Our starting design was a 118-residue nanobody, modelled against one edge of a bacterial anthranilate synthase. Every structure and binding outcome here was computed, and none was measured.

The target sequence: MILLIDNYDSFAFNLYQSLAGMGAQVHVVRNDAHSVEALLEQAPTAIVLSPGPGRPKDAGVCLDLLAALPKGLPVLGVCLGHQSLVEHYGGDLEVDEGPVHGKASLVHHDGQGLFRGLPSPFPCGRYHSLRAVRATLPDCLELRAWTEAGDVMAVQHTGEAHFGLQFHPESILTPQGDQLLAQFLLLSGEPATAR

The starting nanobody: QVQLQESGGGLVQAGGSLRLSCAGSGRIEDINVRAWFRQAPGKEREFVSSINKNGGRSVYRDSVKGRFTIARDNAANAVYLQMNSLKPEDTAVYYCAAYQFFGEDRYWGQGTQVTVSS

In silico complex, binder last:
């Protein structure tokens, strides 16, 4: 079962639909509906942290859940979820010079992790006002994807199956987004099929 | 309905080991999660470990990580808790549980006493 933490986000349903449409069993819970202990008692096979407003400190249980994760549990953070993962591992966040709202950007990647077999670059939908500070990314987070301007677009932990995407794989502006989600589902032990 | 029965409790010296077993019977096919809880005298029942049906994913309370291992045997319809490096604070009645994801009802065994002497 995939545990999807909904950060009160209008895109969380699209993320749910993409994962469930690939055959995954997904339970959606809001970030303030259950204690961390109650969530972990469900023995999830993976966790997905949705997009959402504000900063990681405002995202309910997200930071506390990341701090309590069992070893080997896959995690995907999307937008705010990615920012929560970066902050959890000791990285910094900064305000974008101008908010990115409903804009596709070309994203370059190194073909590793979730990006195996994807073209580089490819278009990605972006809907954010915060970003990770590239210069202060902790050593335990590998940079996987970036814009031509050098903005951090994806990270992966060196030891755990923890993945962060600043862009929205569930967006219509991200045509290859389902391939990224399918790669994550393979790690979860859940069924996965291409759309 | 599901019936659960624990065994393997007892008295052990600090630093010792015990292996708890939980035999399950009845309609197990609807169960997503198998788990161990414990209750010390005067305290509330607390989560120890869980394992799901599909993935072999295991979750542990922080105070038992690296010392306890949950395992399942689907052919025997059994769940085990290997408890190593036992401490006096591990003294409790240990309960095995079975439930659906976010289900309201949980099936419980009768409990087995574990006593760790200093």
């Amino acid at each position: 079962m995939i545990l999807l933490i909904d950060n009160y986000d209008s895109f969380a349903f699209n993320l749910y639909q993409s994962l469930a449409g690939m055959g995954a069993q997904v339970h959606v819970v809001r970030n303030d509906a259950h204690s961390v202990e109650a969530l972990l008692e469900q023995a999830p096979t993976a966790i997905v942290l949705s997009p959402g407003p504000g900063r990681p400190k405002d995202a309910g249980v997200c930071l506390d859940l990341l701090a309590a994760l069992p070893k080997g549990l896959p995690v995907l953070g999307v937008c705010l979820g990615h920012q929560s993962l970066v902050e959890h591992y000791g990285g910094d966040l900064e305000v974008d010079e101008g908010p990115v709202h409903g804009k596709a950007s070309l994203v370059h990647h190194d073909g590793q992790g979730l990006f195996r077999g994807l073209p580089s670059p490819f278009p990605c939908g972006r809907y954010h006002s915060l970003r990770a500070v590239r210069a202060t990314l902790p050593d335990c987070l590998e940079l996987r994807a970036w814009t031509e301007a050098g903005d951090v677009m994806a990270v992966q932990h060196t030891g755990e199956a923890h993945f962060g995407l600043q862009f929205h794989p569930e967006s219509i502006l991200t045509p290859q987004g389902d391939q990224l989600l399918a790669q994550f589902l393979l790690l979860s032990g859940e069924p996965a099929t291409a759309r | 309905q599901v019936q659960l029965q624990e065994s393997g409790g007892g008295l052990v010296q600090a630093g010792g080991s015990l292996r708890l077993s939980c035999a399950g019977s009845g309609r197990i096919e609807d169960i997503n999660v198998r788990a161990w809880f414990r209750q010390a005298p005067g305290k509330e029942r607390e989560f120890v470990s869980s394992i799901n049906k599909n993935g072999g994913r295991s979750v542990y309370r922080d105070s038992v990580k690296g010392r306890f291992t949950i395992a399942r045997d689907n052919a025997a319809n059994a769940v085990y808790l290997q408890m190593n490096s036992l401490k006096p604070e591990d003294t409790a009645v240990y309960y095995c549980a079975a439930y659906q994801f976010f289900g309201e009802d949980r099936y419980w065994g009768q409990g087995t006493q574990v006593t760790v002497s200093s």

Residues are numbered sequentially along each chain, without an antibody scheme. In the binder's CDR3, F101 and F102 covered a patch including target M1, L3, H27, V29 and L39. Binder F37, F47, Y99 and R106 surrounded target E41, at the end of a helix, while CDR2 reached the adjoining loops.

Provided N52->T + Y99->E + F102->Y was present, the binder's predicted hold loosened greatly. No reliable pose emerged. A glutamate near target E41 could be repelled, and a tyrosine hydroxyl might suit the greasy patch poorly, but neither could be singled out.

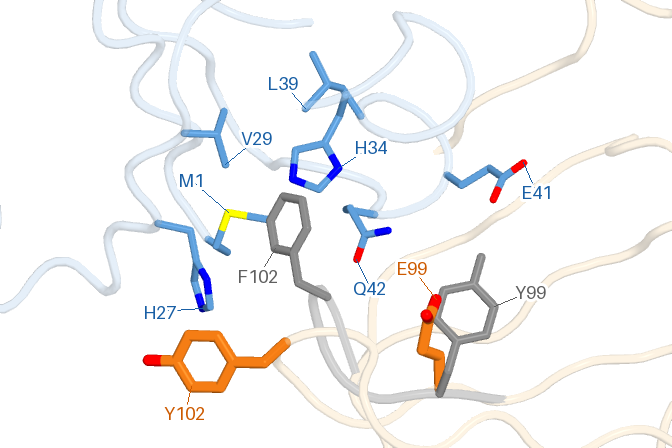
F102->Y and Y99->E overlaid on the earlier pose near target L39, E41 and Q42, with old side chains gray, new ones orange and target residues blue. These views use one predicted model apiece and draw its polar contacts as dashes; a bond that most other predictions lack is treated as absent in the text.

N32->D improved predicted binding and became the running best. Neither residue touched the target consistently at this CDR1 position. Binder N52 gained packing against target A43, and binder R57 lost a hydrogen bond to target T45, which hardly explained the gain.

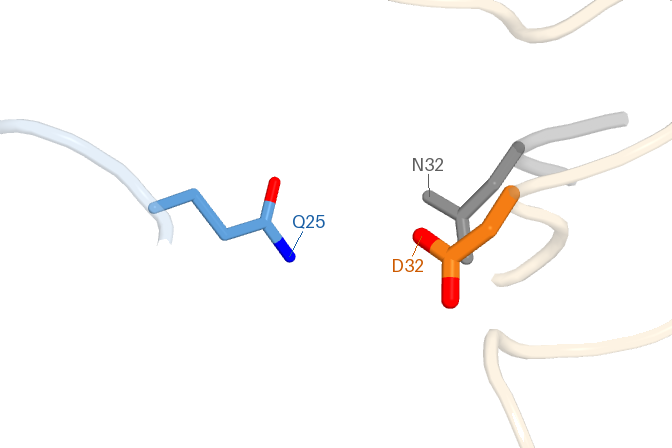
N32->D, shown with target Q25.

According to the prediction, S50->H made the binder far worse at holding the target. The small CDR2 serine had grazed target L40, E41 and A43. With histidine the model found no convincing pose, suggesting too little room for a ring.

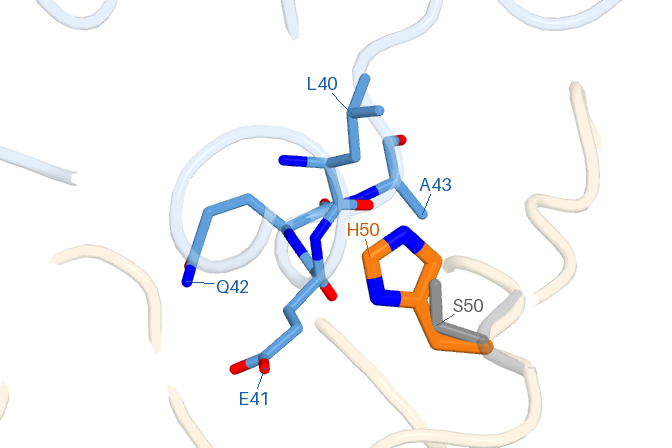
S50->H overlaid on the earlier pose beside target L40, E41 and A43.

With I51->M + R57->I in CDR2, the modelled hold tightened, and this variant became the running best. Arginine had packed against target T45 and P74 and hydrogen-bonded to the G72 backbone. Isoleucine instead lay against P70, G72 and L73, a plausible match for a largely nonpolar loop. Binder position 51 only brushed target A43 either way, and the credit could not be divided.

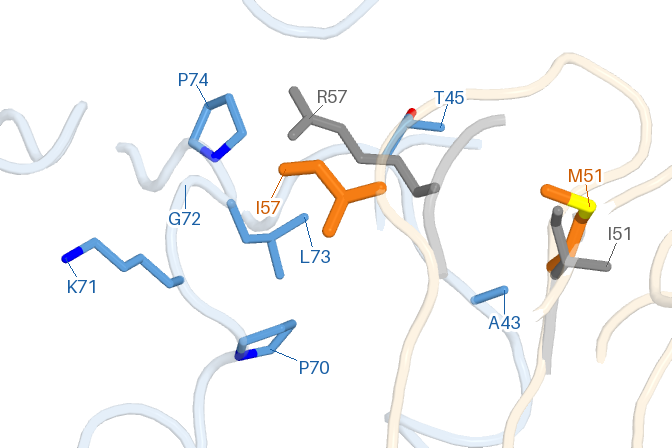
R57->I and I51->M near target A43 and the P70 to P74 loop.

N54->Q + F102->N sharply weakened predicted binding and left no dependable pose. Binder N54 had hardly reached target Q25, whereas F102 had covered target L3, H27, V29, H34, L39 and Q42. Putting a small polar amide on that patch seemed the likelier cause.

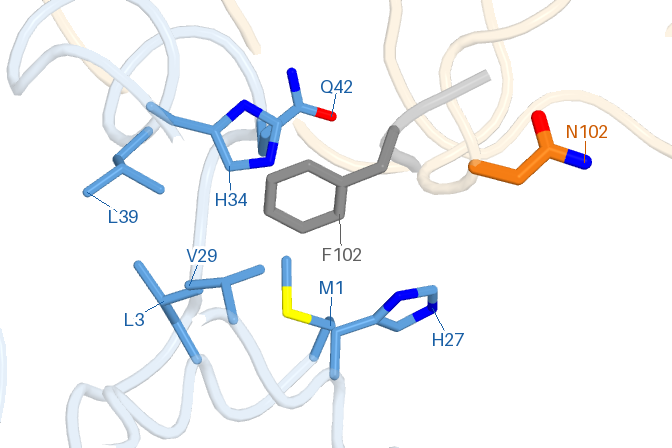
F102->N overlaid on the earlier pose among target L3, H27, V29 and L39.

The model judged that Y99->K + F102->L made the binder worse at holding the target. Lysine traded the tyrosine's hydrogen bond to the target E41 backbone for one to Q42. The smaller leucine kept target H27, V29 and Q42 but lost L3, H34 and L39. Either change could have been responsible.

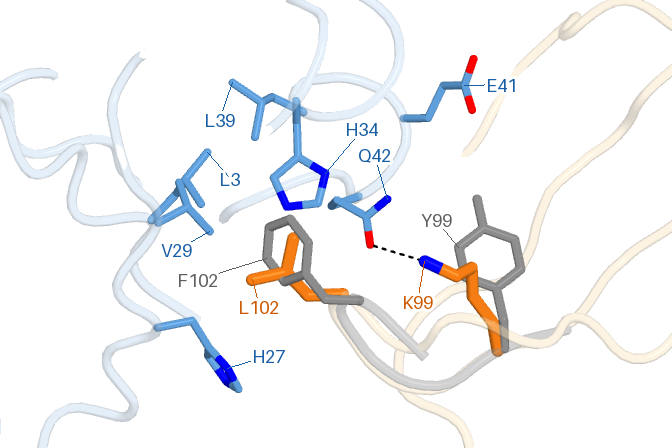
F102->L and Y99->K with target H27, V29, E41 and Q42.

Once I57->V + F101->L + R106->K was present, the predicted hold loosened greatly. No trustworthy pose remained. These conservative changes trimmed two packing side chains and altered the salt-bridge partner of target E41, so several supports may have weakened together.

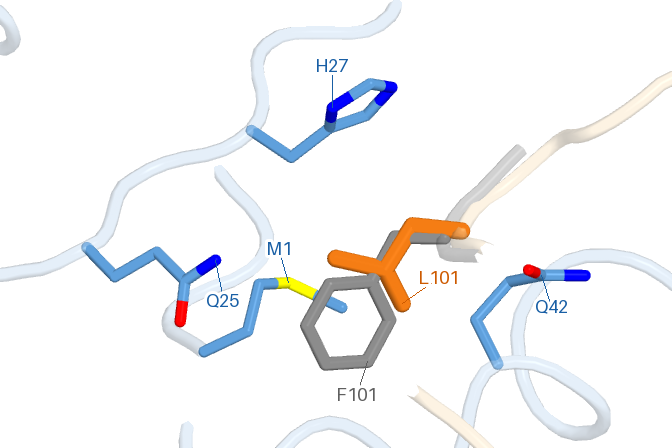
F101->L near target M1, Q25, H27 and Q42.

F102->L alone had essentially no effect on predicted binding, and the running best stayed. Leucine again covered less of the patch but kept the backbone hydrogen bond to target Q42. New contacts may have compensated: binder D32 and K53 reached target M1, and binder S50 bonded to the target E41 backbone. This pointed to lysine 99 as the earlier liability.

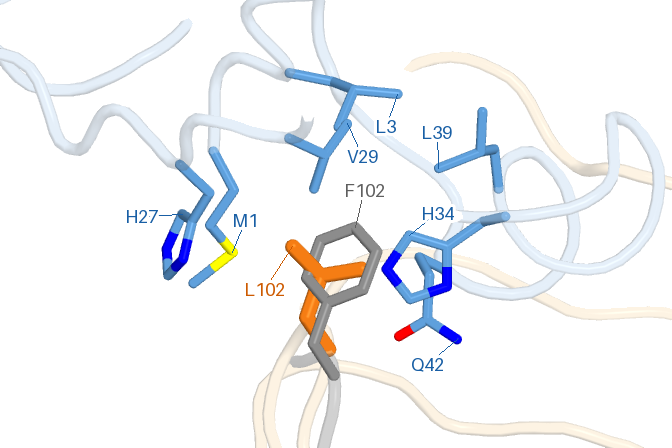
F102->L with target M1, H27, V29 and Q42.

According to the prediction, M51->I + F102->L made the binder worse at holding the target. Leucine made the same contacts as when tested alone, which implicated the loss of methionine. Both residues at binder position 51 merely skimmed target A43, so the contacts offered no clear reason.

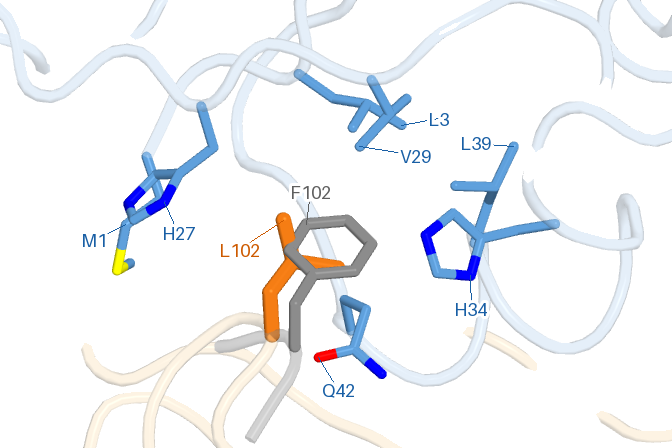
F102->L among target L3, H27, V29 and L39.

With G56->N in CDR2, the computed hold loosened. Glycine had lightly touched target T45, and asparagine added only a glancing contact with S188. Binder N52 lost its hydrogen bond to target A43 and its packing on T45, and binder I57 lost target G72. The added side chain may have unsettled its neighbors without finding a firm partner.

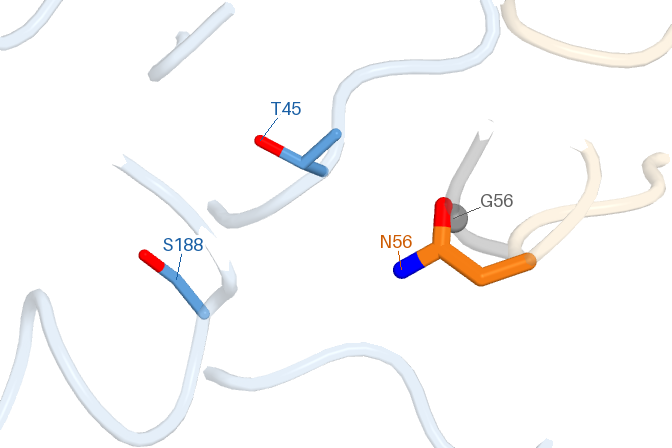
G56->N beside target T45 and S188.

I57->R + Y99->R greatly weakened predicted binding. Arginine 57 regained the hydrogen bond to target G72 but gave up P70. Arginine 99 replaced the tyrosine's bond to the target E41 backbone with a salt bridge, while binder F101 lost target Q42. Pairing charges was evidently not enough, perhaps because exposed charges are already well satisfied by water.

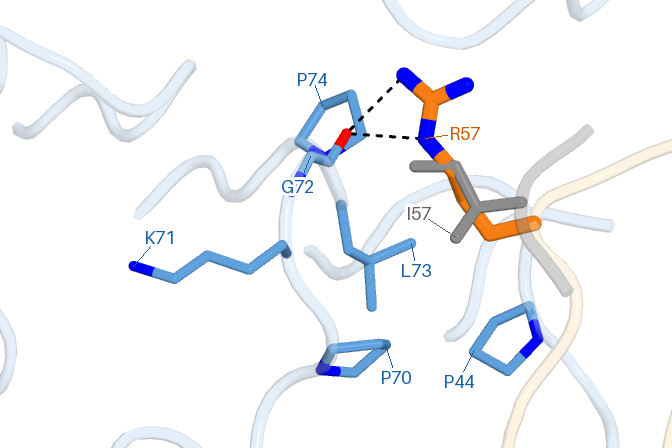
I57->R against target P70, G72, L73 and P74.

By the model's account, N54->I + G56->N + F102->L made the binder far better at holding the target, and it became the running best. Where binder N54 had just grazed target Q25, isoleucine packed against T45, G189 and E190. Binder N56 now hydrogen-bonded to the target S188 backbone. Binder L102 lay against target H27, H34, L39 and Q42, and binder F101 added target L3 and P44.

Alone, G56->N had been predicted to hurt and F102->L to be neutral. Isoleucine 54 may therefore have seated CDR2 so that the asparagine found its partner, though N54->I was never tested by itself.

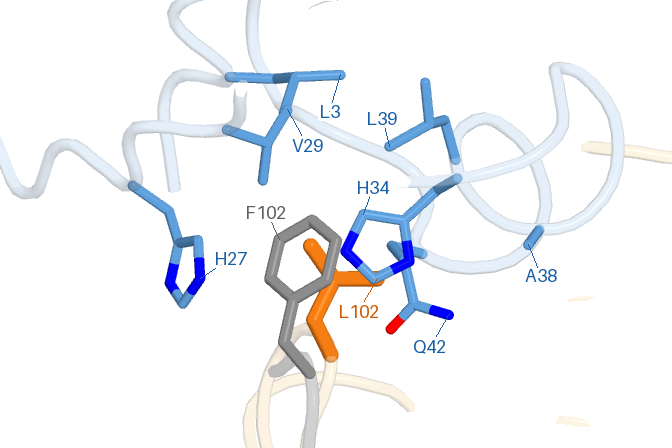
F102->L with target H27, H34, L39 and Q42.

Provided I57->V + L102->T was present, the predicted hold loosened sharply. The model could not settle on a pose. Valine shortened the side chain resting on target T45 and L73, and threonine put a small polar group near target L39. Lost nonpolar packing at either site was a plausible cause.

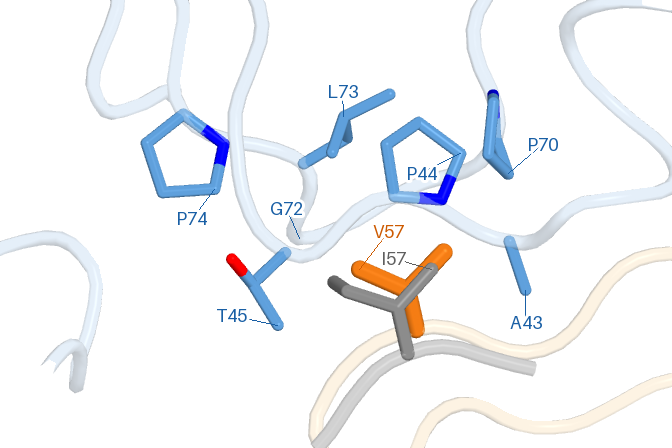
I57->V near target T45, P70 and L73.

I54->V + V59->K + F101->M weakened predicted binding severely, with no credible pose. It shortened the side chain against target T45, brought a charge toward target L40 and A43, and removed the ring spanning target M1, L3, H27, Q42 and P44. Any of these might have mattered.

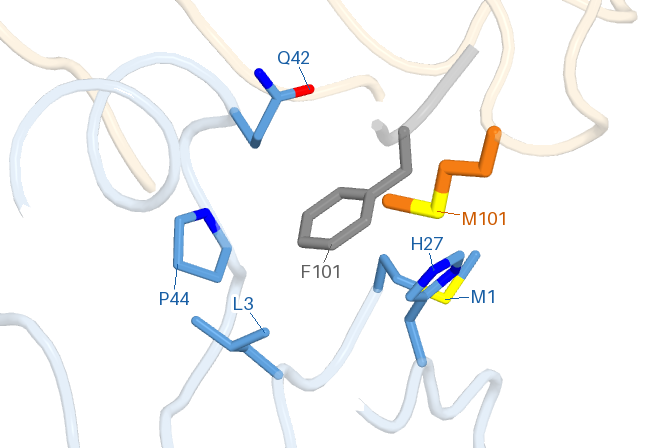
F101->M overlaid on the earlier pose among target M1, L3, H27 and P44.

According to the prediction, N56->G + Y99->W + F101->V made the binder far worse at holding the target. The pose shifted, and glycine lost the bond to target S188. Tryptophan packed against target E41 and bonded to Q42, but gave up the E41 backbone bond. Valine reached only target M1 and H27. The damage could not be assigned to one change.

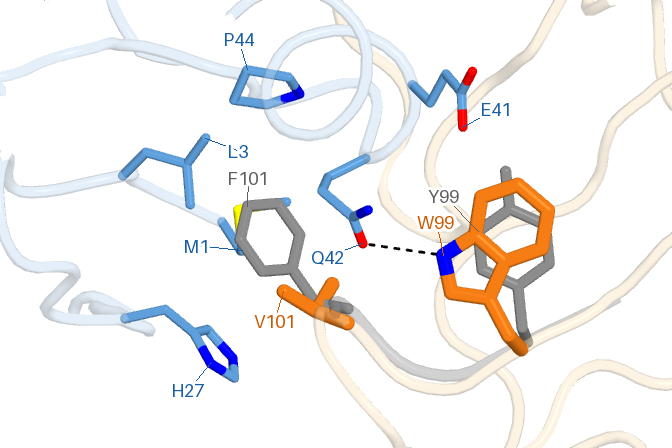
F101->V and Y99->W with target M1, H27, E41 and Q42.

The best design overall carried N32->D + I51->M + N54->I + G56->N + R57->I + F102->L. Its modelled interface was confident, and its predicted binding was far better than at the start.

The final nanobody: QVQLQESGGGLVQAGGSLRLSCAGSGRIEDIDVRAWFRQAPGKEREFVSSMNKIGNISVYRDSVKGRFTIARDNAANAVYLQMNSLKPEDTAVYYCAAYQFLGEDRYWGQGTQVTVSS

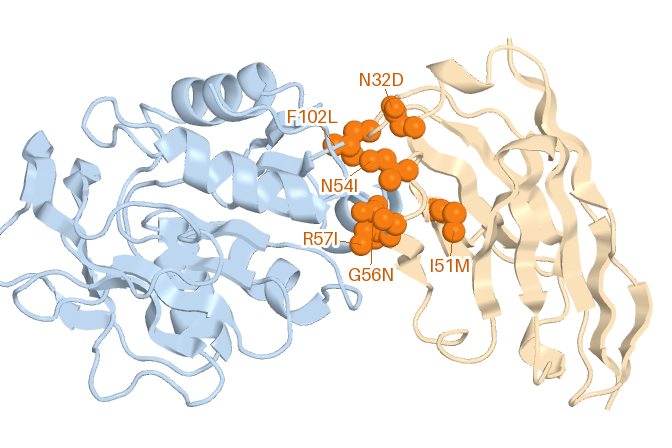
The final complex, with the target pale blue, the binder pale orange and side chains that differ from the start as orange spheres.

So what did this target want? The predictions favored nonpolar packing on both sides of the helix end around target E41 and Q42. On one side, that meant phenylalanine at binder position 101 and leucine or phenylalanine at 102. On the other, it meant isoleucines at 54 and 57 against target T45 and the nearby loops, with V59 against target L40.

They also favored hydrogen bonds to the target's backbone: binder S50 and Y99 to E41, L102 to Q42, N52 to A43, and N56 to S188, that last bond appearing only alongside I54. Binder D32 and M51 were preferred for reasons the contacts did not reveal.

The predictions argued against a bulky ring at binder position 50 and against N56 on its own. They also disfavored charge at 59 or 99, polar groups at 102, and smaller side chains at 54, 57 or 101, although those warnings came from variants carrying several changes at once.